# A nanobody against a cyanobacterial LprI-like protein

The target was a lysozyme inhibitor LprI-like N-terminal domain-containing protein from Cyanophyceae, possibly represented here by one domain. The site was a largely helical surface bordered by loops.

Target: MQLAQNPNCNNPQTQSEMNICASIAYQNADRKLNQVYRQLLPKLSAARKQKLISAQQAWIKFRDSSCEFERSAFEGGSIAPMIYSNCLAAVTEQRTKDLRRYLEDSDL

Starting nanobody: QVQLVESGGGLVQAGGSLRLSCAASGSIDRIYLMGWYRQAPGKERELVAAIFSTGGSKYYADSVKGRFTISRDNAKNTVYLQMNSLKPEDTAVYYCAAHRRGSDGPYWGQGTQVTVSS

Backbone model:
């Protein structure tokens, strides 16, 4: 009997598993950010909603460019995709903290 | 500034094991990656293994997968490299490195010699 195979992200054995696990960390961070963002938007006036949308669009460009910069220190190395995914996750987690603070303030 | 103190190198016969340690101190709160590079005589320094601060993801070069294990003790800010089934090809100076977010390049330890004899 053959069980379904899941990556062991505590001990990845292949380059594919290492890349998948780093990507999963980013996907989880992105999902949490979008959850908070969707809760925050309807609590804002139309004018402030537009300003948050503009800020988020600028932040996306900052995230991608900053993480490409970090990745470039490892150009040509097999670790480079993991560096990029880890950076995306870390920057996204920080932005989510900021959005949560906005959400808490709007409830007061 | 980050200070890195390495230990654990030495001379060992092929098939043997060594454990390297690297303790980090100083401005360590923005370190996102710690790892081990090695440099054999006449060769370029190569990344051997690394561990991410967030999530604990690990990287291994193909030449060491299944033989080397990287781990981290967060309380001591120390990274370990357990090197098993050592081969003469593993002979090199091993350098601990810490990559800090916002810095131009990694901080380096002084290196520790690992010599694997036949």
């Amino acid at each position: 009997m053959q069980l379904a195979q899941n990556p062991n992200c505590n001990n990845p054995q292949t380059q594919s598993e290492m890349n998948i696990c780093a990507s999963i960390a980013y996907q989880n961070a992105d999902r949490k950010l979008n959850q908070v963002y969707r809760q925050l938007l309807p609590k804002l006036s139309a004018a402030r909603k537009q300003k948050l949308i503009s800020a988020q669009q600028a932040w996306i460009k900052f995230r991608d460019s900053s993480c490409e910069f970090e990745r470039s220190a490892f150009e040509g190395g097999s670790i480079a995709p993991m560096i990029y995914s880890n950076c995306l996750a870390a920057v996204t987690e920080q932005r989510t903290k900021d959005l949560r603070r906005y959400l808490e303030d709007s409830d007061l | 500034q980050v200070q890195l103190v390495e230990s654990g190198g030495g001379l060992v016969q092929a098939g043997g094991s060594l454990r390297l340690s690297c303790a980090a101190s100083g401005s360590i709160d923005r370190i996102y990656l710690m790892g081990w590079y090695r440099q054999a005589p006449g060769k370029e320094r190569e990344l051997v293994a690394a561990i991410f601060s967030t999530g604990g993801s690990k990287y291994y070069a193909d030449s060491v997968k299944g033989r080397f294990t990287i781990s981290r003790d967060n309380a001591k800010n120390t990274v370990y490299l357990q090197m098993n089934s050592l081969k003469p090809e593993d002979t090199a100076v091993y350098y601990c490195a810490a990559h800090r977010r916002g810095s131009d390049g990694p901080y380096w330890g002084q290196g520790t010699q690992v010599t694997v004899s036949s």

All structures and binding effects described here were computed, not measured in a laboratory. Numbering runs sequentially along each chain, without an antibody scheme.

At the start, the nanobody's F52 and Y59 in CDR2 lay against target I79 and M82, and its framework L47 also met I79. Binder L33 and H99 touched target F74, while binder R101 paired with target E70. Every swap was made in the nanobody, on the current lead, meaning the best design so far.

## CDR2 and CDR3

The first design combined F to N at position 52, K to M at position 58 and R to K at position 101. F52 had contacted target I79, M82, I83 and N86, K58 had grazed N10, P12, M18 and M82, and R101 had formed a salt bridge with E70. Checked in silico, the set looked like a large downgrade. No reliable binding pose emerged, and the loss could not be assigned to one swap.

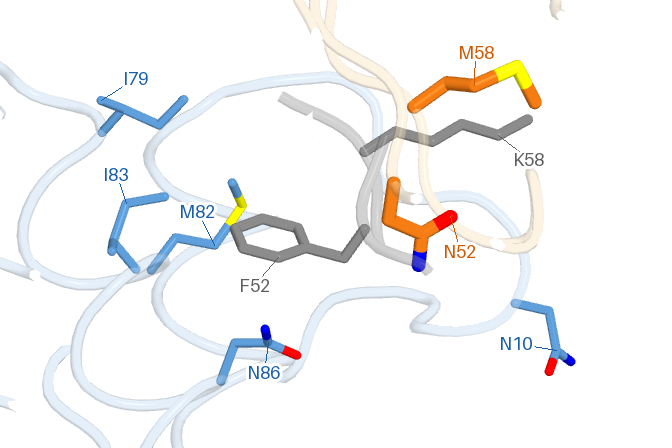
Binder swaps F52N and K58M near target N10, I79, M82, I83 and N86, with old side chains gray, new ones orange and target residues blue. Only one of the repeated predictions is pictured each time, with dashes for its possible hydrogen bonds; the description keeps to bonds found in a majority of the models.

Next came S to F at position 57, where serine had only brushed target M82. The swap amounted to a predicted upgrade to binding and became the current lead. F57 reached target C21, A22, A25 and M82, although binder Y59 lost its contact with M82. Covering this nonpolar patch probably supplied the gain.

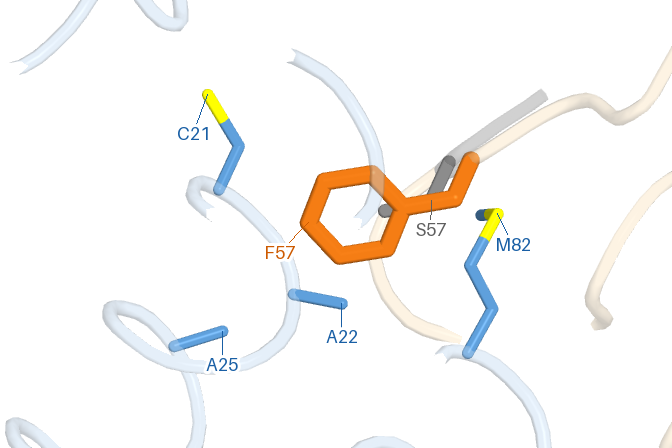
Binder swap S57F with target C21, A22, A25 and M82.

R to K at position 100 changed a CDR3 residue with no lasting target contact. Under this swap, predicted affinity moved upward, and K100 joined F57 in the current lead. Lysine made no lasting contact either. Elsewhere, binder Y59 regained target M82 and binder K65 met Q15, while other CDR2 contacts were lost. These shifts did not clearly explain the gain.

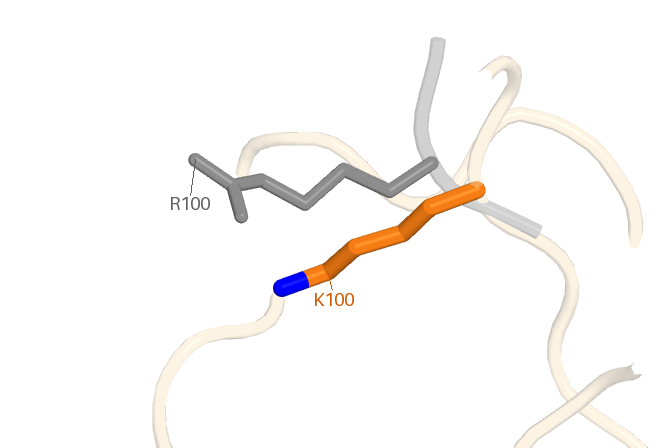
Binder swap R100K, with no target residue close enough to be drawn.

## Around target I83 and N86

One design paired Y to F at position 32, in CDR1, with G to N at position 55, in CDR2. Y32 had rested on target I83, and G55 had no regular partner. For this pair, modelled binding was lower, and it was set aside. F32 only skimmed target E70, I83 and N86, N55 grazed N86, and binder R101 lost a hydrogen bond to N86. Looser packing there may have been responsible.

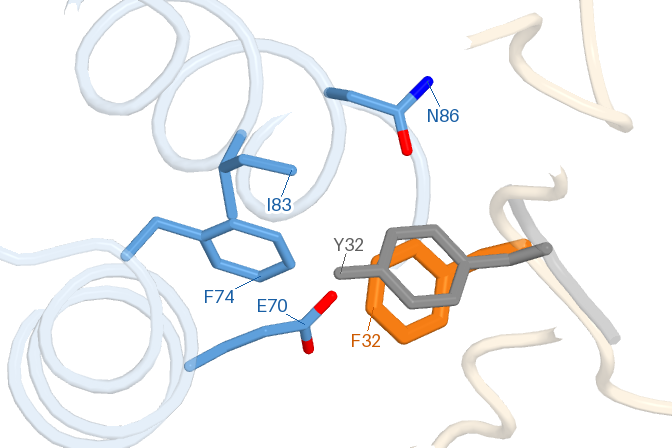
Binder swap Y32F with target E70, F74, I83 and N86.

F to W at position 52 enlarged the ring lying against target M82, I83 and N86. Checked computationally, it looked like a downgrade. Tryptophan kept those partners and added I79, but binder Y32, L33 and Y59 lost contact with target I83, I79 and M82, respectively. The bigger ring seemed to gain ground at its neighbours' expense.

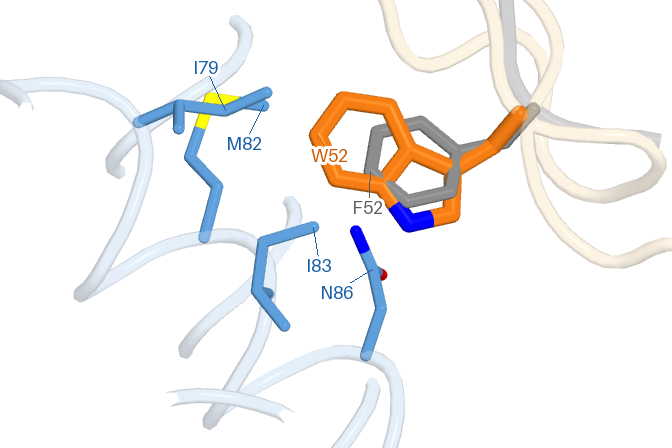
Binder swap F52W with target I79, M82, I83 and N86.

## Around target A22, E70 and S78

The next design combined F to Y at position 57 with R to K at position 101. F57 had covered target C21, A22 and A25, while R101 had bridged to E70 and hydrogen-bonded to N86. Together they counted as a large downgrade to predicted binding, with no dependable pose. A hydroxyl may have suited the nonpolar patch poorly, or lysine may have lacked arginine's reach, but neither swap was tested alone.

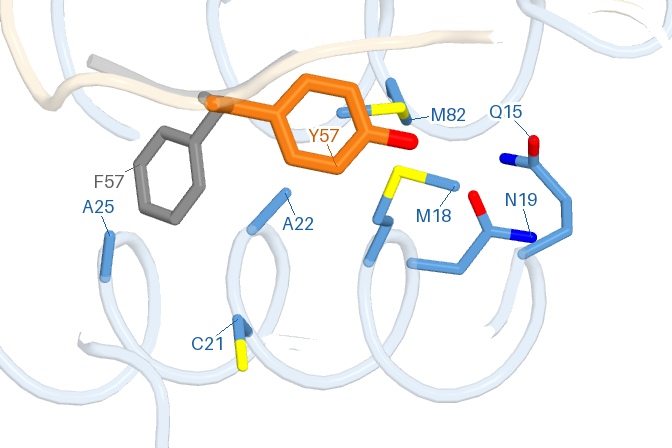
Binder swap F57Y laid onto the earlier design's pose, near target M18, C21, A22, A25 and M82.

R to L at position 101 replaced only the side chain that engaged target E70 and N86. Under this swap, computed affinity dropped sharply, and the nanobody could not be placed reliably. Leucine's side chain can form neither a salt bridge nor a hydrogen bond, suggesting that these polar links anchored CDR3.

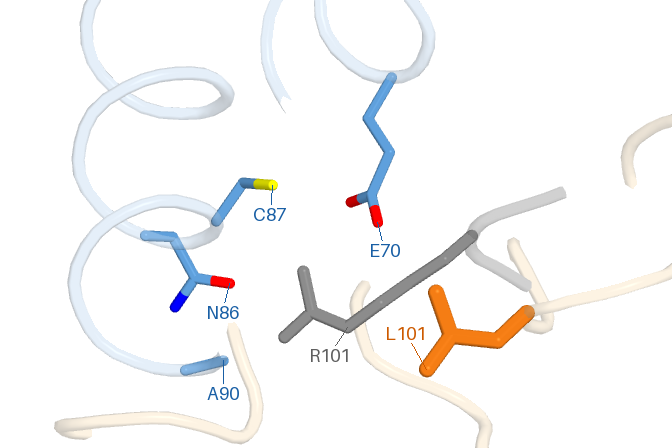
Binder swap R101L laid onto the earlier design's pose, near target E70, N86, C87 and A90.

Y to N at position 59 changed a residue that touched target Q15, S78, I79 and M82 and hydrogen-bonded to S78. For this swap, predicted binding was much lower, and no convincing complex formed. Asparagine was probably too short and polar to replace the ring's broad packing.

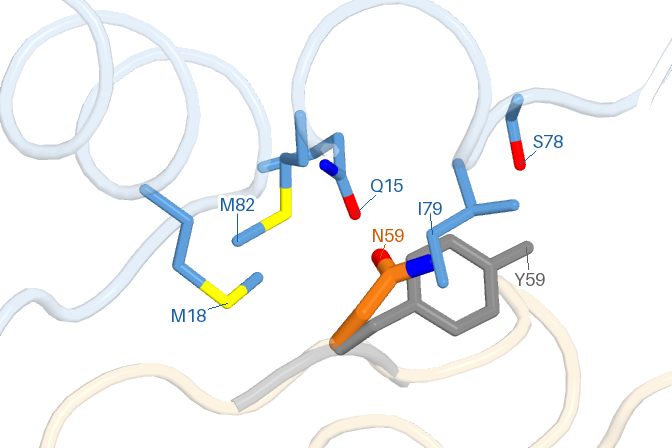
Binder swap Y59N laid onto the earlier design's pose, near target Q15, M18, S78, I79 and M82.

## The aromatic contacts and the CDR3 edge

Three swaps came together: Y to S at position 32, F to Y at position 52 and Y to F at position 59. Y32 had touched target I83, F52 had covered M82, I83 and N86, and Y59 had hydrogen-bonded to S78 while packing around it. Checked in silico, the design looked like a major downgrade, and its pose was uncertain. Lost packing at 32, a buried hydroxyl at 52 or the missing hydrogen bond at 59 could each have contributed.

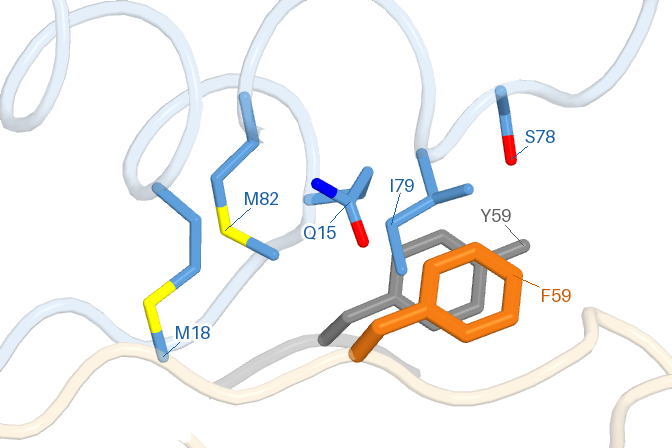
Binder swap Y59F with target Q15, M18, S78, I79 and M82.

S to F at position 103 put a ring where serine had lightly touched target A73. This was a large downgrade to modelled binding. No trustworthy pose remained to explain it, though the added bulk may have disturbed CDR3 near R101.

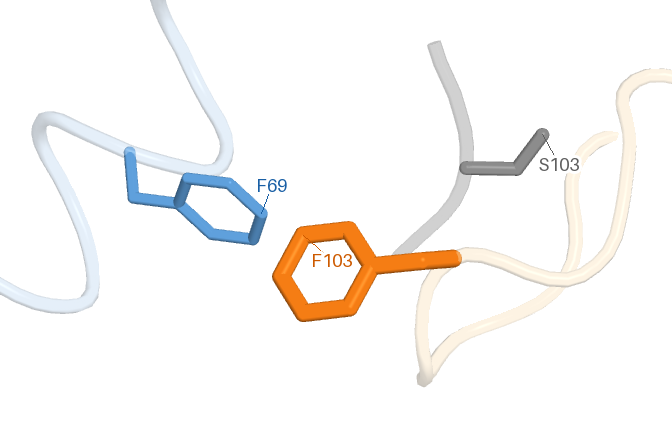
Binder swap S103F laid onto the earlier design's pose, near target F69.

## CDR2 and neighbouring CDR1

F to S at position 57 restored the starting residue in place of the ring on target C21, A22 and A25. Under this reversal, predicted affinity moved far downward. Serine merely brushed M82, and binder Y32 and K65 lost their contacts with target I83 and Q15. The result supported the value of covering the nonpolar patch.

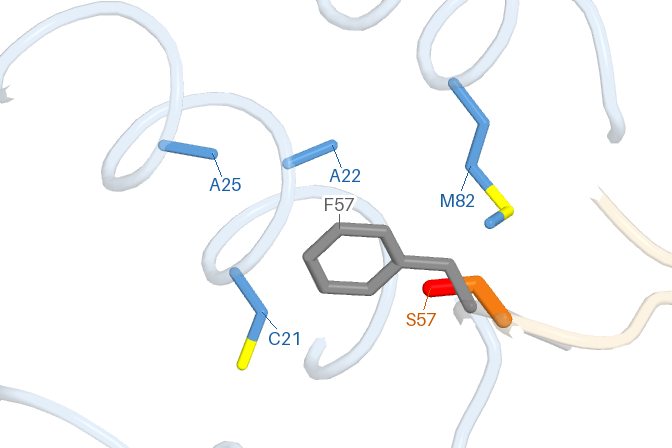
Binder swap F57S with target C21, A22, A25 and M82.

The current lead, still carrying only the changes at 57 and 100, then received Y to F at position 32, S to L at position 53 and G to N at position 55. Y32 had rested on target I83, while S53 and G55 had no regular partners. For this trio, computed binding was higher, and all three were carried forward.

F32 held I83, N55 grazed target A25 and N86, and L53 made no lasting contact. Binder F52 regained target I79, and binder T54 hydrogen-bonded to N86. Because the other two swaps had fared worse without it, L53 made the difference in this combination, perhaps by shaping CDR2.

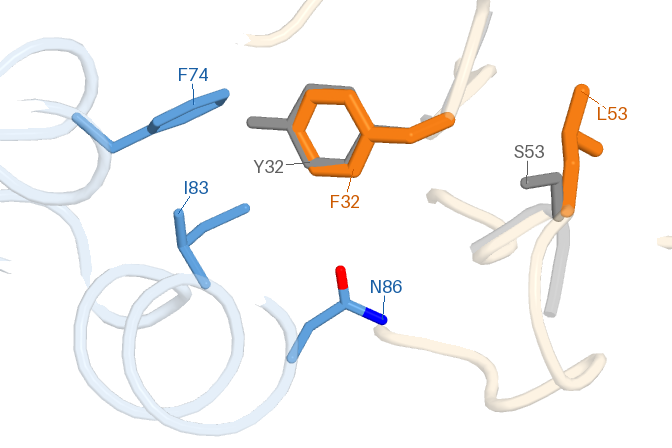
Binder swaps Y32F and S53L with target F74, I83 and N86.

T to S at position 54 came with F to V at position 57. T54 had hydrogen-bonded to target N86, and F57 had covered C21, A22 and A25. Checked computationally, the pair looked like an upgrade and became the current lead. S54 only skimmed N86, while V57 kept C21 and A22. Binder K58 gained a hydrogen bond to the backbone of target N10, and binder Y60 met target P12 and M18. The smaller side chains may have let this stretch settle closer, though their separate effects were unknown.

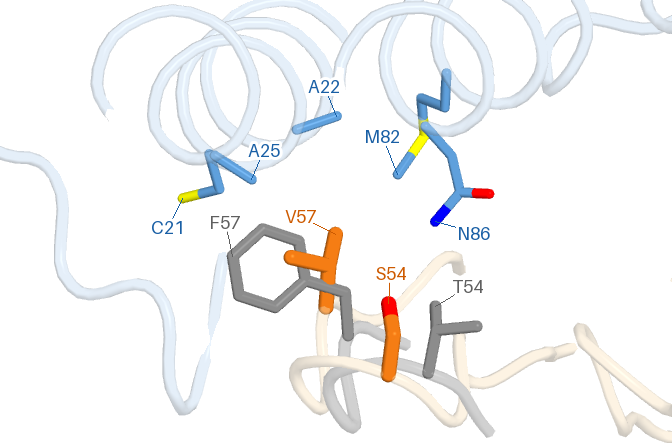
Binder swaps F57V and T54S with target C21, A22, A25, M82 and N86.

F to N at position 32 replaced a ring that by then touched target F74 and I83. The swap amounted to a predicted downgrade to binding. N32 only grazed N86, and binder F52 lost target I79, although binder S54 gained a hydrogen bond to N86. That bond apparently did not repay the lost hydrophobic packing.

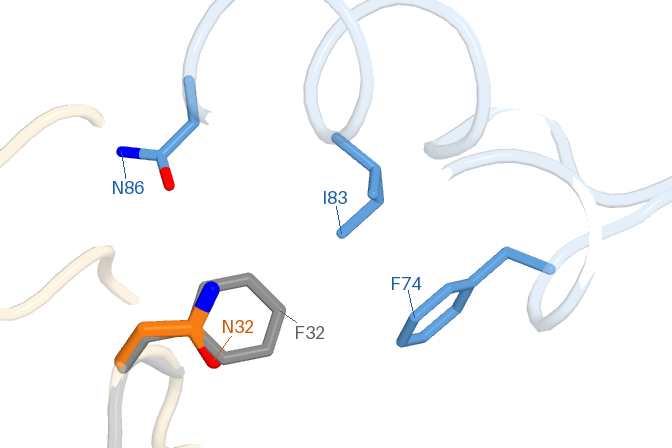
Binder swap F32N with target F74, I83 and N86.

## Around target A25 and E70

Another design combined N to L at position 55 with G to Y at position 102. N55 had lightly touched target A25, and G102 had brushed F69. Under these swaps, modelled affinity fell steeply. L55 settled against A25 and Y102 grazed E70, but binder R101 lost both its packing and its salt bridge with E70. Replacing the flexible glycine may have distorted CDR3, although that swap was not isolated.

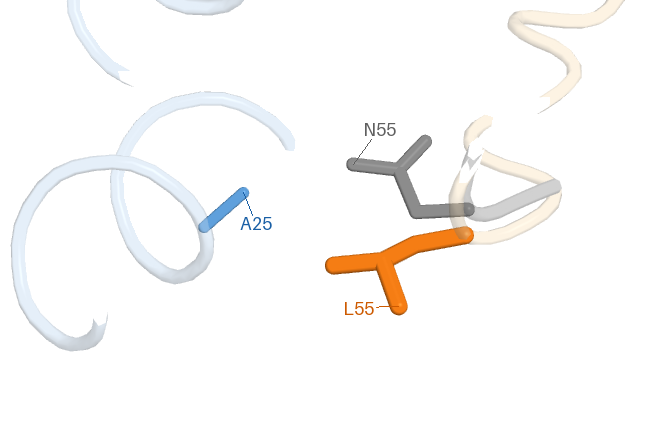
Binder swap N55L with target A25.

R to D at position 101 reversed the charge of the residue linked to target E70 and N86. For this swap, predicted binding was far lower, with no reliable pose. As with leucine, losing arginine's interactions was the likely cause, and repulsion from E70 may have added to it.

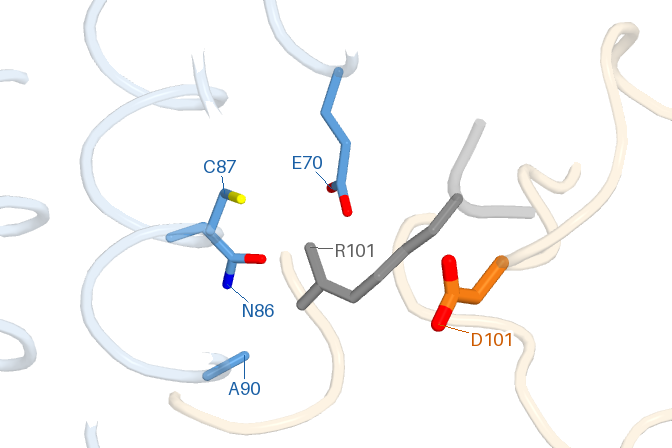
Binder swap R101D laid onto the earlier design's pose, near target E70, N86, C87 and A90.

## The whole interface

The best design was the one that introduced S54 and V57, retaining F32, L53, N55 and K100. Its predicted binding was far better than the starting nanobody's, and its interface was modelled with confidence.

Final nanobody: QVQLVESGGGLVQAGGSLRLSCAASGSIDRIFLMGWYRQAPGKERELVAAIFLSNGVKYYADSVKGRFTISRDNAKNTVYLQMNSLKPEDTAVYYCAAHKRGSDGPYWGQGTQVTVSS

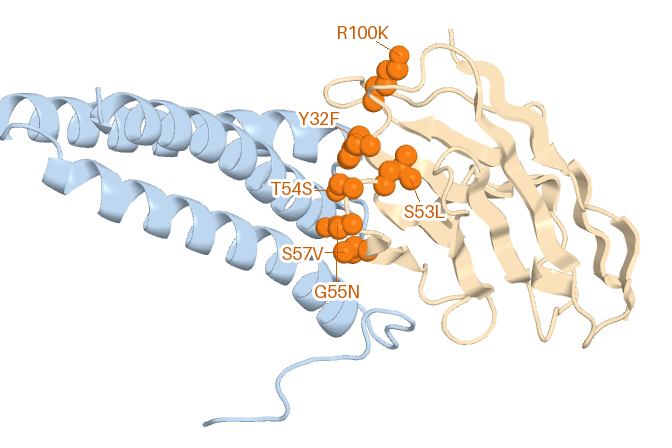
The final complex, with the target pale blue, the binder pale orange and side chains that differ from the start as orange spheres.

The predictions favored hydrophobic cover over target F74, I79, M82 and I83, supplied by binder F32, F52 and Y59 alongside the unvaried L33, L47 and H99. Position 32 did best with an aromatic ring, 52 with phenylalanine rather than tryptophan, and 59 with tyrosine, which also hydrogen-bonded to target S78. Arginine was preferred at 101, where it reached both E70 and N86.

At binder position 57, the models favored a nonpolar side chain on target C21 and A22, with valine sufficient alongside S54. L53 and K100 helped without lasting target contacts, so positions just behind the interface also deserved attention. The changes to avoid, on these predictions, were small polar residues at 32, 57 or 59, loss of arginine at 101, and bulky rings at 103 and possibly 102.